Interviewer: A helix in the target's binding site presents a tryptophan to the binder. The target is YdaF, a putative bacterial ribosomal N-acetyltransferase: MNYWQAETIRLRGVEPEDAQHFFRWNQDSERARQLDFVWPPISLSSVEGWAMEQSAQKFKDDAFHWVIETLDGQPVGSISTHDCNLRNGTFSYGVDVAEEHRGNGYAAEAIRLILRYYFEELRYHKVNVGVHSYNEASLRLHERLGFVREGALREAVYTRGRRYDMILFGMTADEFRDNESRLSARPDPR

The starting binder is a nanobody, numbered sequentially along its chain: QVQLVESGGGLVQAGGSLRLSCAASERTSGIVAMGWFRQAPGKEREFVAAINLYDGNIDYADSVKGRFTISRDNNKNTISLQMNSLKPEDTAVYYCAAQQIRASGIRLRPKYHWGQGTQVTVSS

Here is the predicted structure of the unmutated complex.
Amino acid sequence: MNYWQAETIRLRGVEPEDAQHFFRWNQDSERARQLDFVWPPISLSSVEGWAMEQSAQKFKDDAFHWVIETLDGQPVGSISTHDCNLRNGTFSYGVDVAEEHRGNGYAAEAIRLILRYYFEELRYHKVNVGVHSYNEASLRLHERLGFVREGALREAVYTRGRRYDMILFGMTADEFRDNESRLSARPDPR
Amino acid sequence: QVQLVESGGGLVQAGGSLRLSCAASERTSGIVAMGWFRQAPGKEREFVAAINLYDGNIDYADSVKGRFTISRDNNKNTISLQMNSLKPEDTAVYYCAAQQIRASGIRLRPKYHWGQGTQVTVSS
């Protein structure tokens, strides 16, 4: 069984041909605002260079970049890890699913796959995630996945003439195991 | 963090040549293009040359075409600028620049990095 396959999606490496998908996905400036910031346009040529470099990248640290695709092979989004601190056993991630594919649970499945990998295969201790206070869907998603709200960085986000908070979530390895046990209670997966 | 290290500047007589080098830190991924800009005293910084690291496409400012050649070193994040037939008008601080694409999930953002600059002086 492919470790990177879940119920409705799998995670795979970036291929050069994915440049067209990433280019298209990056045309949604309001989504960029919710997850990051509104950035200047990026040329297709630059995205092609990025995708090629990702496809050829050798392992240098524990950070990776995956494409989220449905089991029939349709690319629907991406998840990546960053701030992987081996000394403290902590990491972070960013995830998004293209607008036309939202509402199918794909982001939740992708998050659970990378959490399993980092906690069980790489022995990390804790994940940290920041969510813009106005990104209501992401707030609900992380709460539903069992993340613990740890606080807020007040007025740390600026957009459209106003300041907003960055909401801090975390999950420890033990919390991950407890959450997965509840989700799998009827059968004992061990 | 991308760090750019320039070398090769100096003083040269008109008609002479210099070769500049710029190395980007090897621990940085996502660099898709590198190039050179210059700034003479009292003037705005201007584009000189750039190379796309994915496809090798090169662009030059009109003022340096035929005299300057940008190239990359194989298997390294290093570029060079060969400057021939130098003129007093080429006197400037030359800056290495890199375009990085930073990524988180779907989100891609360009980030531009600049070196400290190296002085090129062309005397009459």

Where does that tryptophan fit in?

Designer: It is the target's W50, and the binder's V32, I101, A103 and L108 gather around it. These structures and binding outcomes are all computed, and would need experiments to confirm them. Each design is compared with the parent, the best so far. Mutations are always in the binder, and the residues they contact are the target's.

Interviewer: In CDR3, the G105 backbone hydrogen-bonds to H65, S78 and S80, I106 lies against W25 and V97, and R107 pairs with D96. Characterise the outcome of G105E/I106L/R107N.

Designer: Predicted binding is severely impaired, with no reliable placement on the target. Glutamate may crowd the close backbone approach, and asparagine cannot keep the salt bridge.

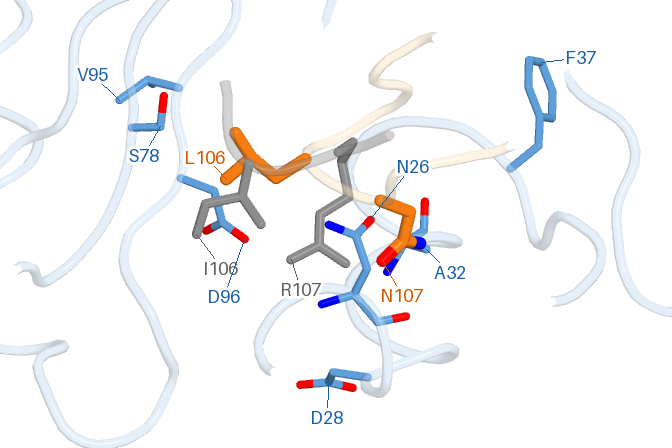
I106L and R107N overlaid on the parent's pose near target N26, D28 and D96, with old side chains gray, new ones orange and target residues blue. In every panel, a dashed line is a polar contact in that particular model; the description keeps to bonds found in a majority of the models.

Interviewer: S29 grazes E53, I101 rests on S46 and W50, and R102 has no stable partner. Is S29R/I101L/R102W a gain or a loss?

Designer: Seemingly a gain, by prediction, and it becomes the parent. R29 forms a salt bridge with D61 and contacts A63, L101 adds V47 to its packing, and W102 meets H82. Any of these could contribute.

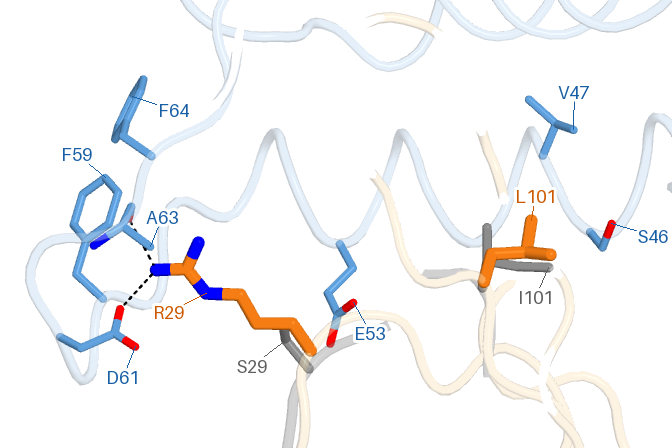
I101L and S29R with target S46, V47, D61 and A63.

Interviewer: R29 now holds D61 and A63, while P110 sits against W39 and I42. Tag R29A/P110G as better, worse or a tie.

Designer: Much worse in the prediction, which finds no convincing complex. Alanine gives up the salt bridge, while glycine removes the proline's packing surface and probably loosens CDR3.

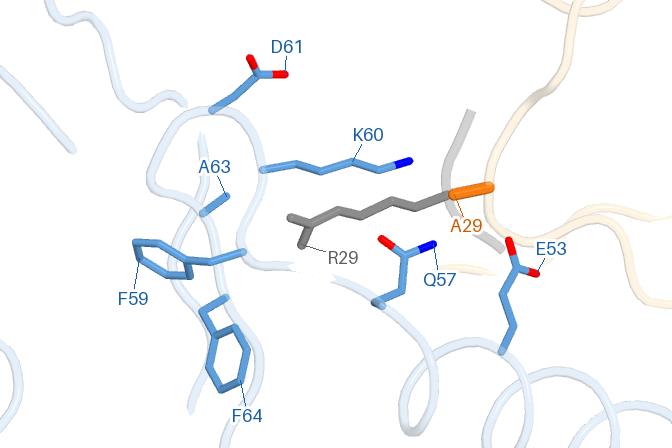
R29A with target K60, D61 and A63.

Interviewer: R29 still has those contacts, and neither D55 nor Y112 touches the target steadily. Does R29S/D55L/Y112E favour or disfavour binding?

Designer: It favours predicted binding, and all three mutations carry forward. S29 only brushes E53 and K60, so the arginine's salt bridge appears dispensable. L55 packs against S45 and E48, plausibly suiting that acidic neighbourhood better than aspartate, though it isn't tested alone. E112 stays clear of the target.

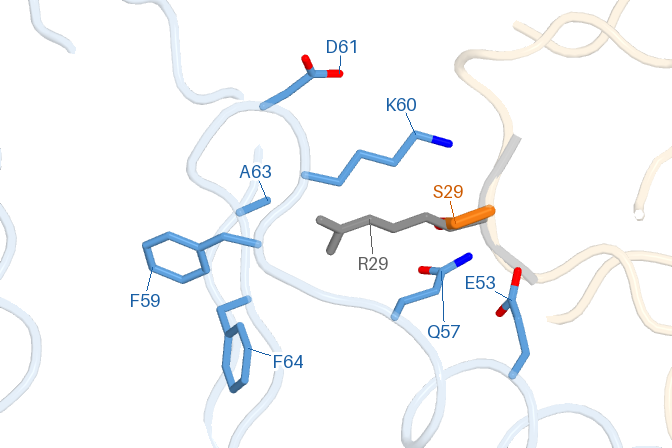
R29S with target E53, K60 and D61.

Interviewer: Y54 lies along G49, M52 and E53. L108 nestles among N26, I42, V47 and W50. Is Y54H/L108Q predicted to be the better binder?

Designer: No, it is predicted far worse, with no dependable binding position. Glutamine brings a polar amide into largely hydrophobic surroundings, and histidine covers less of the helix. Either could be costly.

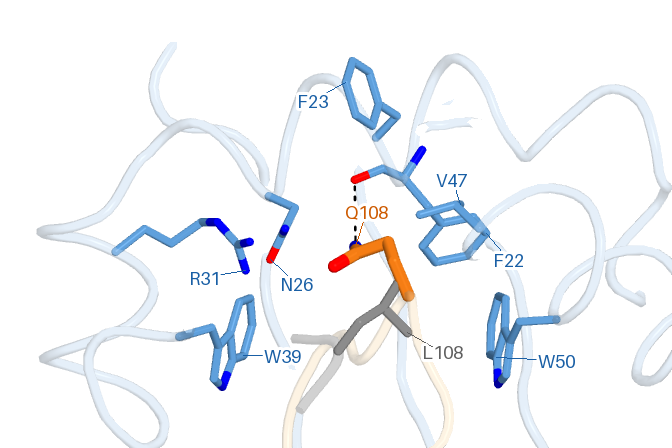
L108Q with target F22, N26, V47 and W50.

Interviewer: W102 leans on H82, S104 skims H65, S80, H82 and G94, and P110 contacts W39 and I42. How would you characterise W102S/S104R/P110L?

Designer: Greatly impaired binding, as modelled. S102 lets go of H82, which R104 now touches, and L110 keeps I42 but loses W39. The binder's L108 also slips off I42. A few contacts appear elsewhere, including binder Y54 hydrogen-bonding to E53, but they apparently don't compensate for the altered loop.

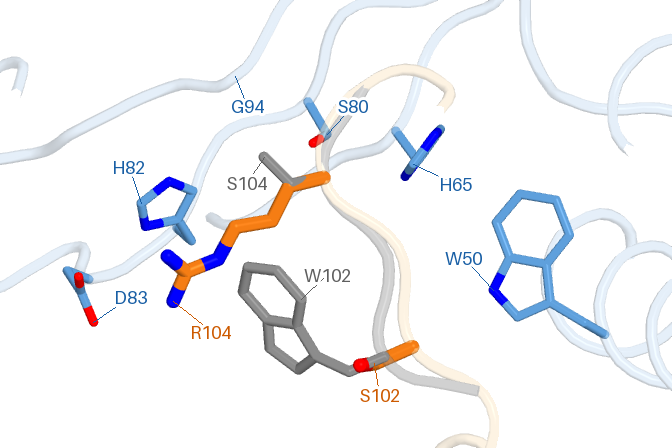
S104R and W102S with target H65, S80 and H82.

Interviewer: L55 rests on S45 and E48, and S104 makes only light contact. R107 pairs with D96, bonds to the W25 backbone and lies against A32 and L35. Gain or loss for L55R/S104Q/R107H?

Designer: A large predicted loss. R55 gains a salt bridge with E48, Q104 touches L35, and H107 settles against R31 and A32. But the D96 bridge is gone, and the binder's L101 and I106 lose V47 and V97, respectively. Histidine, shorter and mostly neutral, is probably a poor substitute for that arginine.

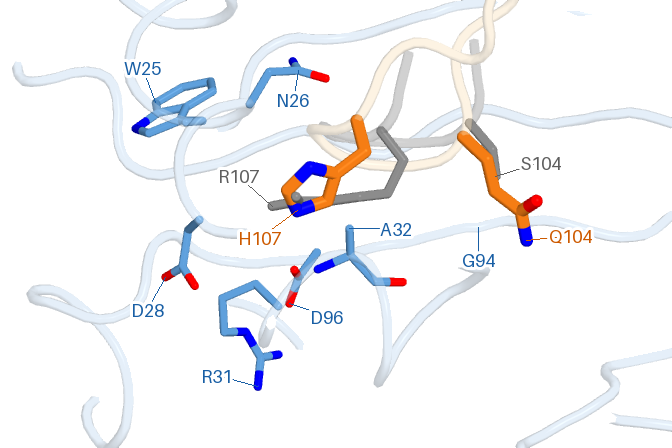
R107H and S104Q with target W25, R31, A32 and D96.

Interviewer: R27 just reaches K60, the G30 backbone hydrogen-bonds to E53, and S104 grazes the target's strands. Better, worse or a tie for R27Y/G30L/S104G?

Designer: Worse by a wide computed margin, and the binding geometry is uncertain. The old side chains' faint contacts explain little. Perhaps exchanging glycines changes the shapes both loops prefer.

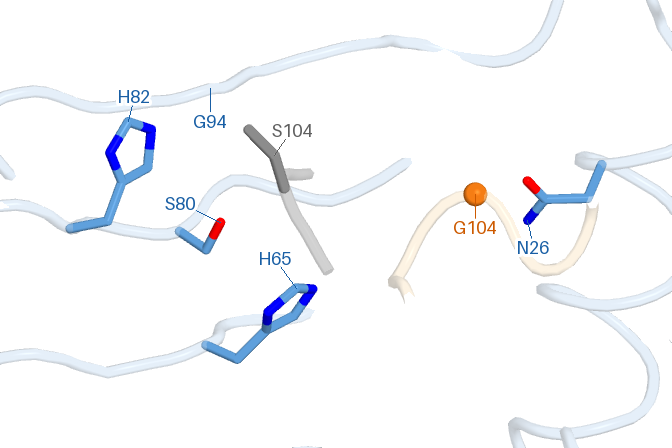
S104G overlaid on the parent's pose near target H65, S80 and H82.

Interviewer: L101 contacts S46, V47 and W50, A103 also touches W50, and G105 bonds to H65, S78 and S80. What does L101M/A103R/G105L do for binding?

Designer: The prediction strongly disfavours it and offers no trustworthy pose. Two very small residues become bulky where CDR3 runs close to the target, so crowding is a likely cause.

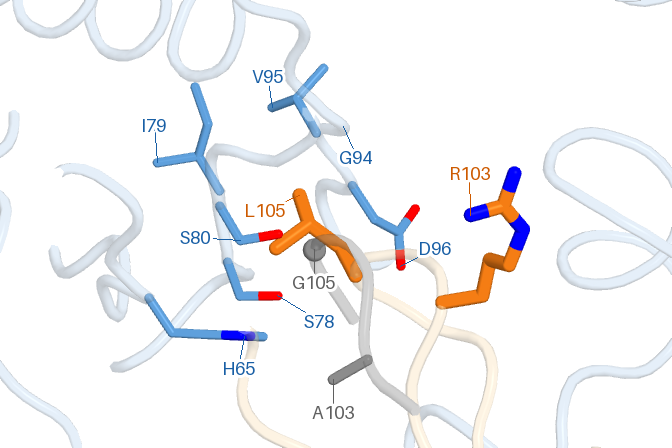
G105L and A103R with target H65, S78 and S80.

Interviewer: E26 has no steady partner in this parent, and N52 brushes S45. L108 packs beside V47 and W50, its backbone bonded to N26. Is E26R/N52S/L108Y expected to bind better?

Designer: No, it is expected to be much worse, and it finds no clear seat. Tyrosine may be too large for the leucine's niche, although the other mutations could share the blame.

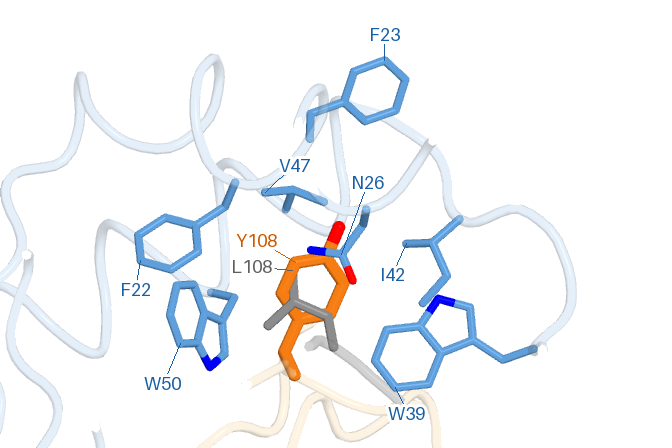
L108Y with target F22, N26, V47 and W50.

Interviewer: G30 bonds to E53, V32 sits against S46, G49 and W50, and A103 touches W50. What is the outcome of G30Y/V32L/A103R?

Designer: Heavily impaired predicted binding, without a well-defined complex. All three side chains grow beside the same target helix, where there may be little spare room.

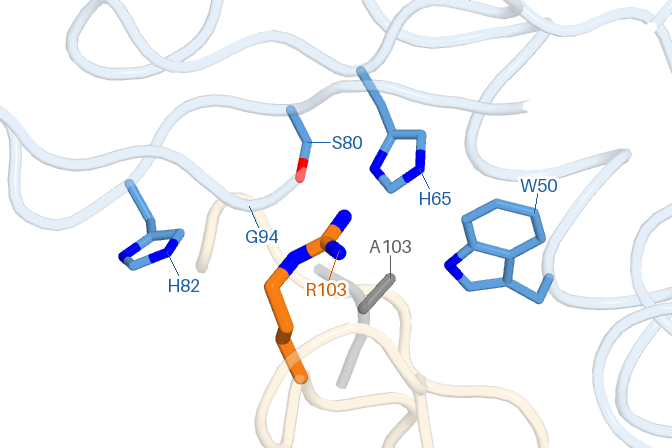
A103R overlaid on the parent's pose near target W50, H65 and H82.

Interviewer: V32 and P110 provide packing, on W50 and W39 respectively, and R107 pairs with D96. Do you read V32T/R107E/P110T as a gain or a loss?

Designer: Seemingly a major loss, as no credible pose is predicted. Glutamate would put a negative charge near the target's D96 and D28, and the threonines add polarity to hydrophobic contacts.

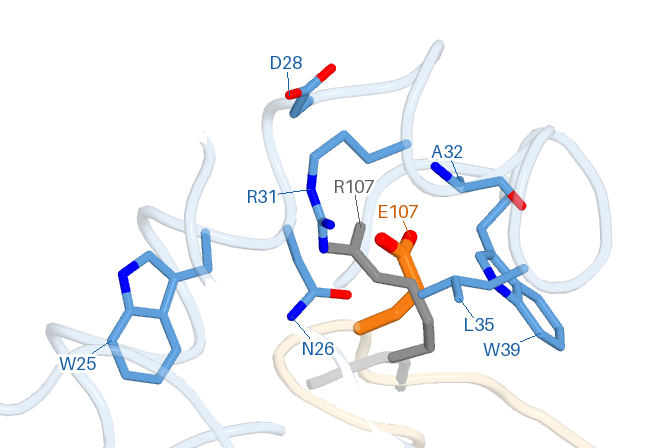
R107E with target W25, D28, R31 and L35.

Interviewer: S104 lightly touches H82 and its neighbours, R109 pairs with D36 and lies on W39, and P110 contacts W39 and I42. Which tag fits S104R/R109T/P110A?

Designer: Worse, and by a lot; the predicted placement is unreliable. Every replacement of P110 has accompanied a large drop, suggesting its rigid ring matters, but R104 and T109 are also suspects.

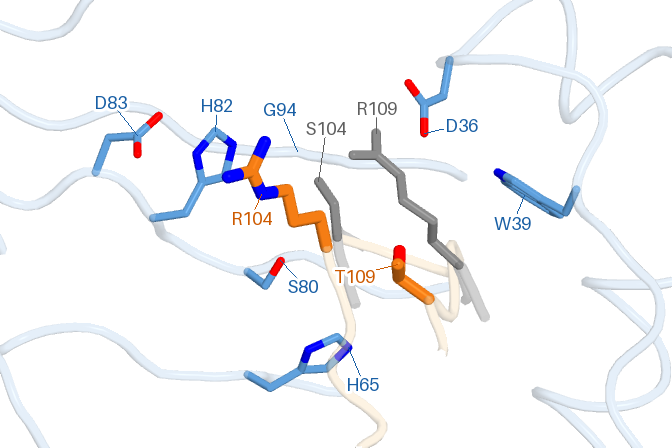
S104R and R109T with target D36, W39, S80 and H82.

Interviewer: N52 hardly reaches S45, and R109 has its contacts with D36 and W39. Does N52Q/R109S help or hinder binding?

Designer: It helps predicted binding and becomes the parent. Q52 still only grazes S45. S109 hydrogen-bonds to both D36 and W39 while staying packed against the tryptophan, so a compact hydroxyl may fit better than a long charged chain. Elsewhere, the binder's L55 gains G49, and R107 bonds to the D28 backbone. The two mutations' effects can't be separated.

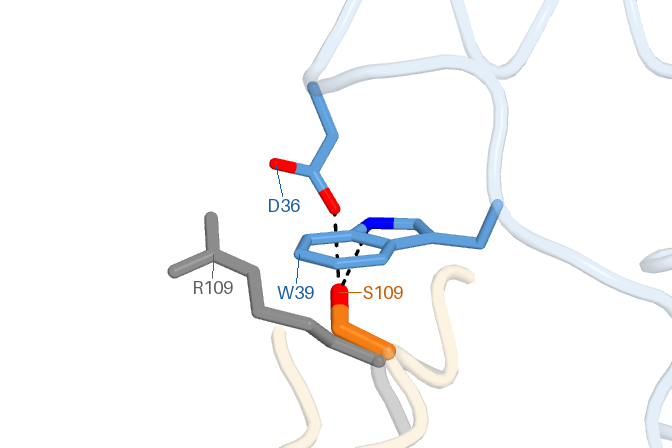
R109S with target D36 and W39.

Interviewer: I31 makes slight contact with E53, and L101 packs against S46, V47 and W50. Is I31L/L101T predicted to improve on the parent?

Designer: No, it is predicted far worse, with no settled pose. Threonine is shorter and more polar, and probably fills that hydrophobic spot poorly. I31L could also disturb CDR1.

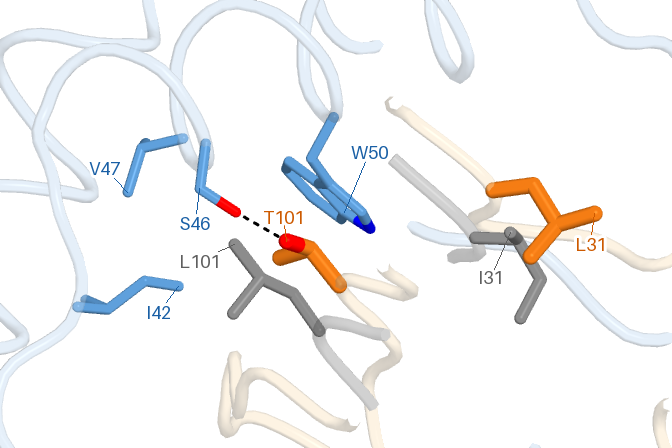
L101T and I31L with target I42, S46, V47 and W50.

Interviewer: Which design is best overall?

Designer: The one carrying N52Q/D55L/I101L/R102W/R109S/Y112E. It has a confidently modelled interface and is predicted to bind far better than the start. Its sequence is: QVQLVESGGGLVQAGGSLRLSCAASERTSGIVAMGWFRQAPGKEREFVAAIQLYLGNIDYADSVKGRFTISRDNNKNTISLQMNSLKPEDTAVYYCAAQQLWASGIRLSPKEHWGQGTQVTVSS

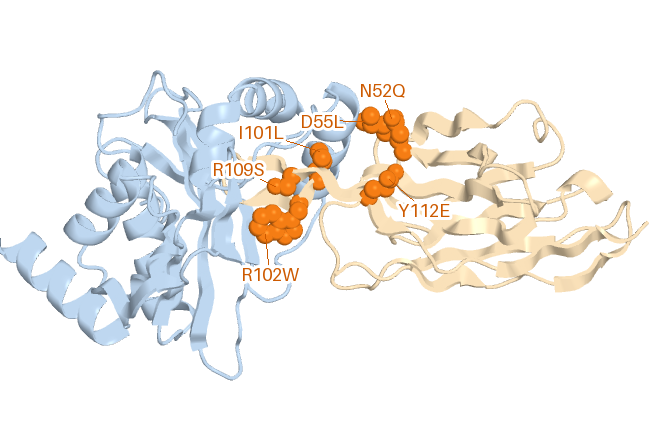
The final complex, with the target pale blue, the binder pale orange and side chains that differ from the start as orange spheres.

Interviewer: What does this target want from a binder?

Designer: The predictions favour a closely fitted CDR3. Around the target's V47 and W50, that means leucines at binder positions 101 and 108, supported by the small A103 and CDR1's V32. Binder G105 brings its backbone to the strands, I106 packs between W25 and V97, and R107 supplies the positive charge for D96. Beside the target's W39, they favour serine at binder position 109 and proline at 110. Binder G30, Y54 and L55 line the helix from S45 to E53.

They argue against bulk at binder positions 30, 103 and 105, polar replacements at 101 and 108, and losing R107 or P110, though all of that is inferred from combined mutations. A salt bridge at the edge is no guarantee either, since designs giving one up at 29 or 109 improve in predicted binding.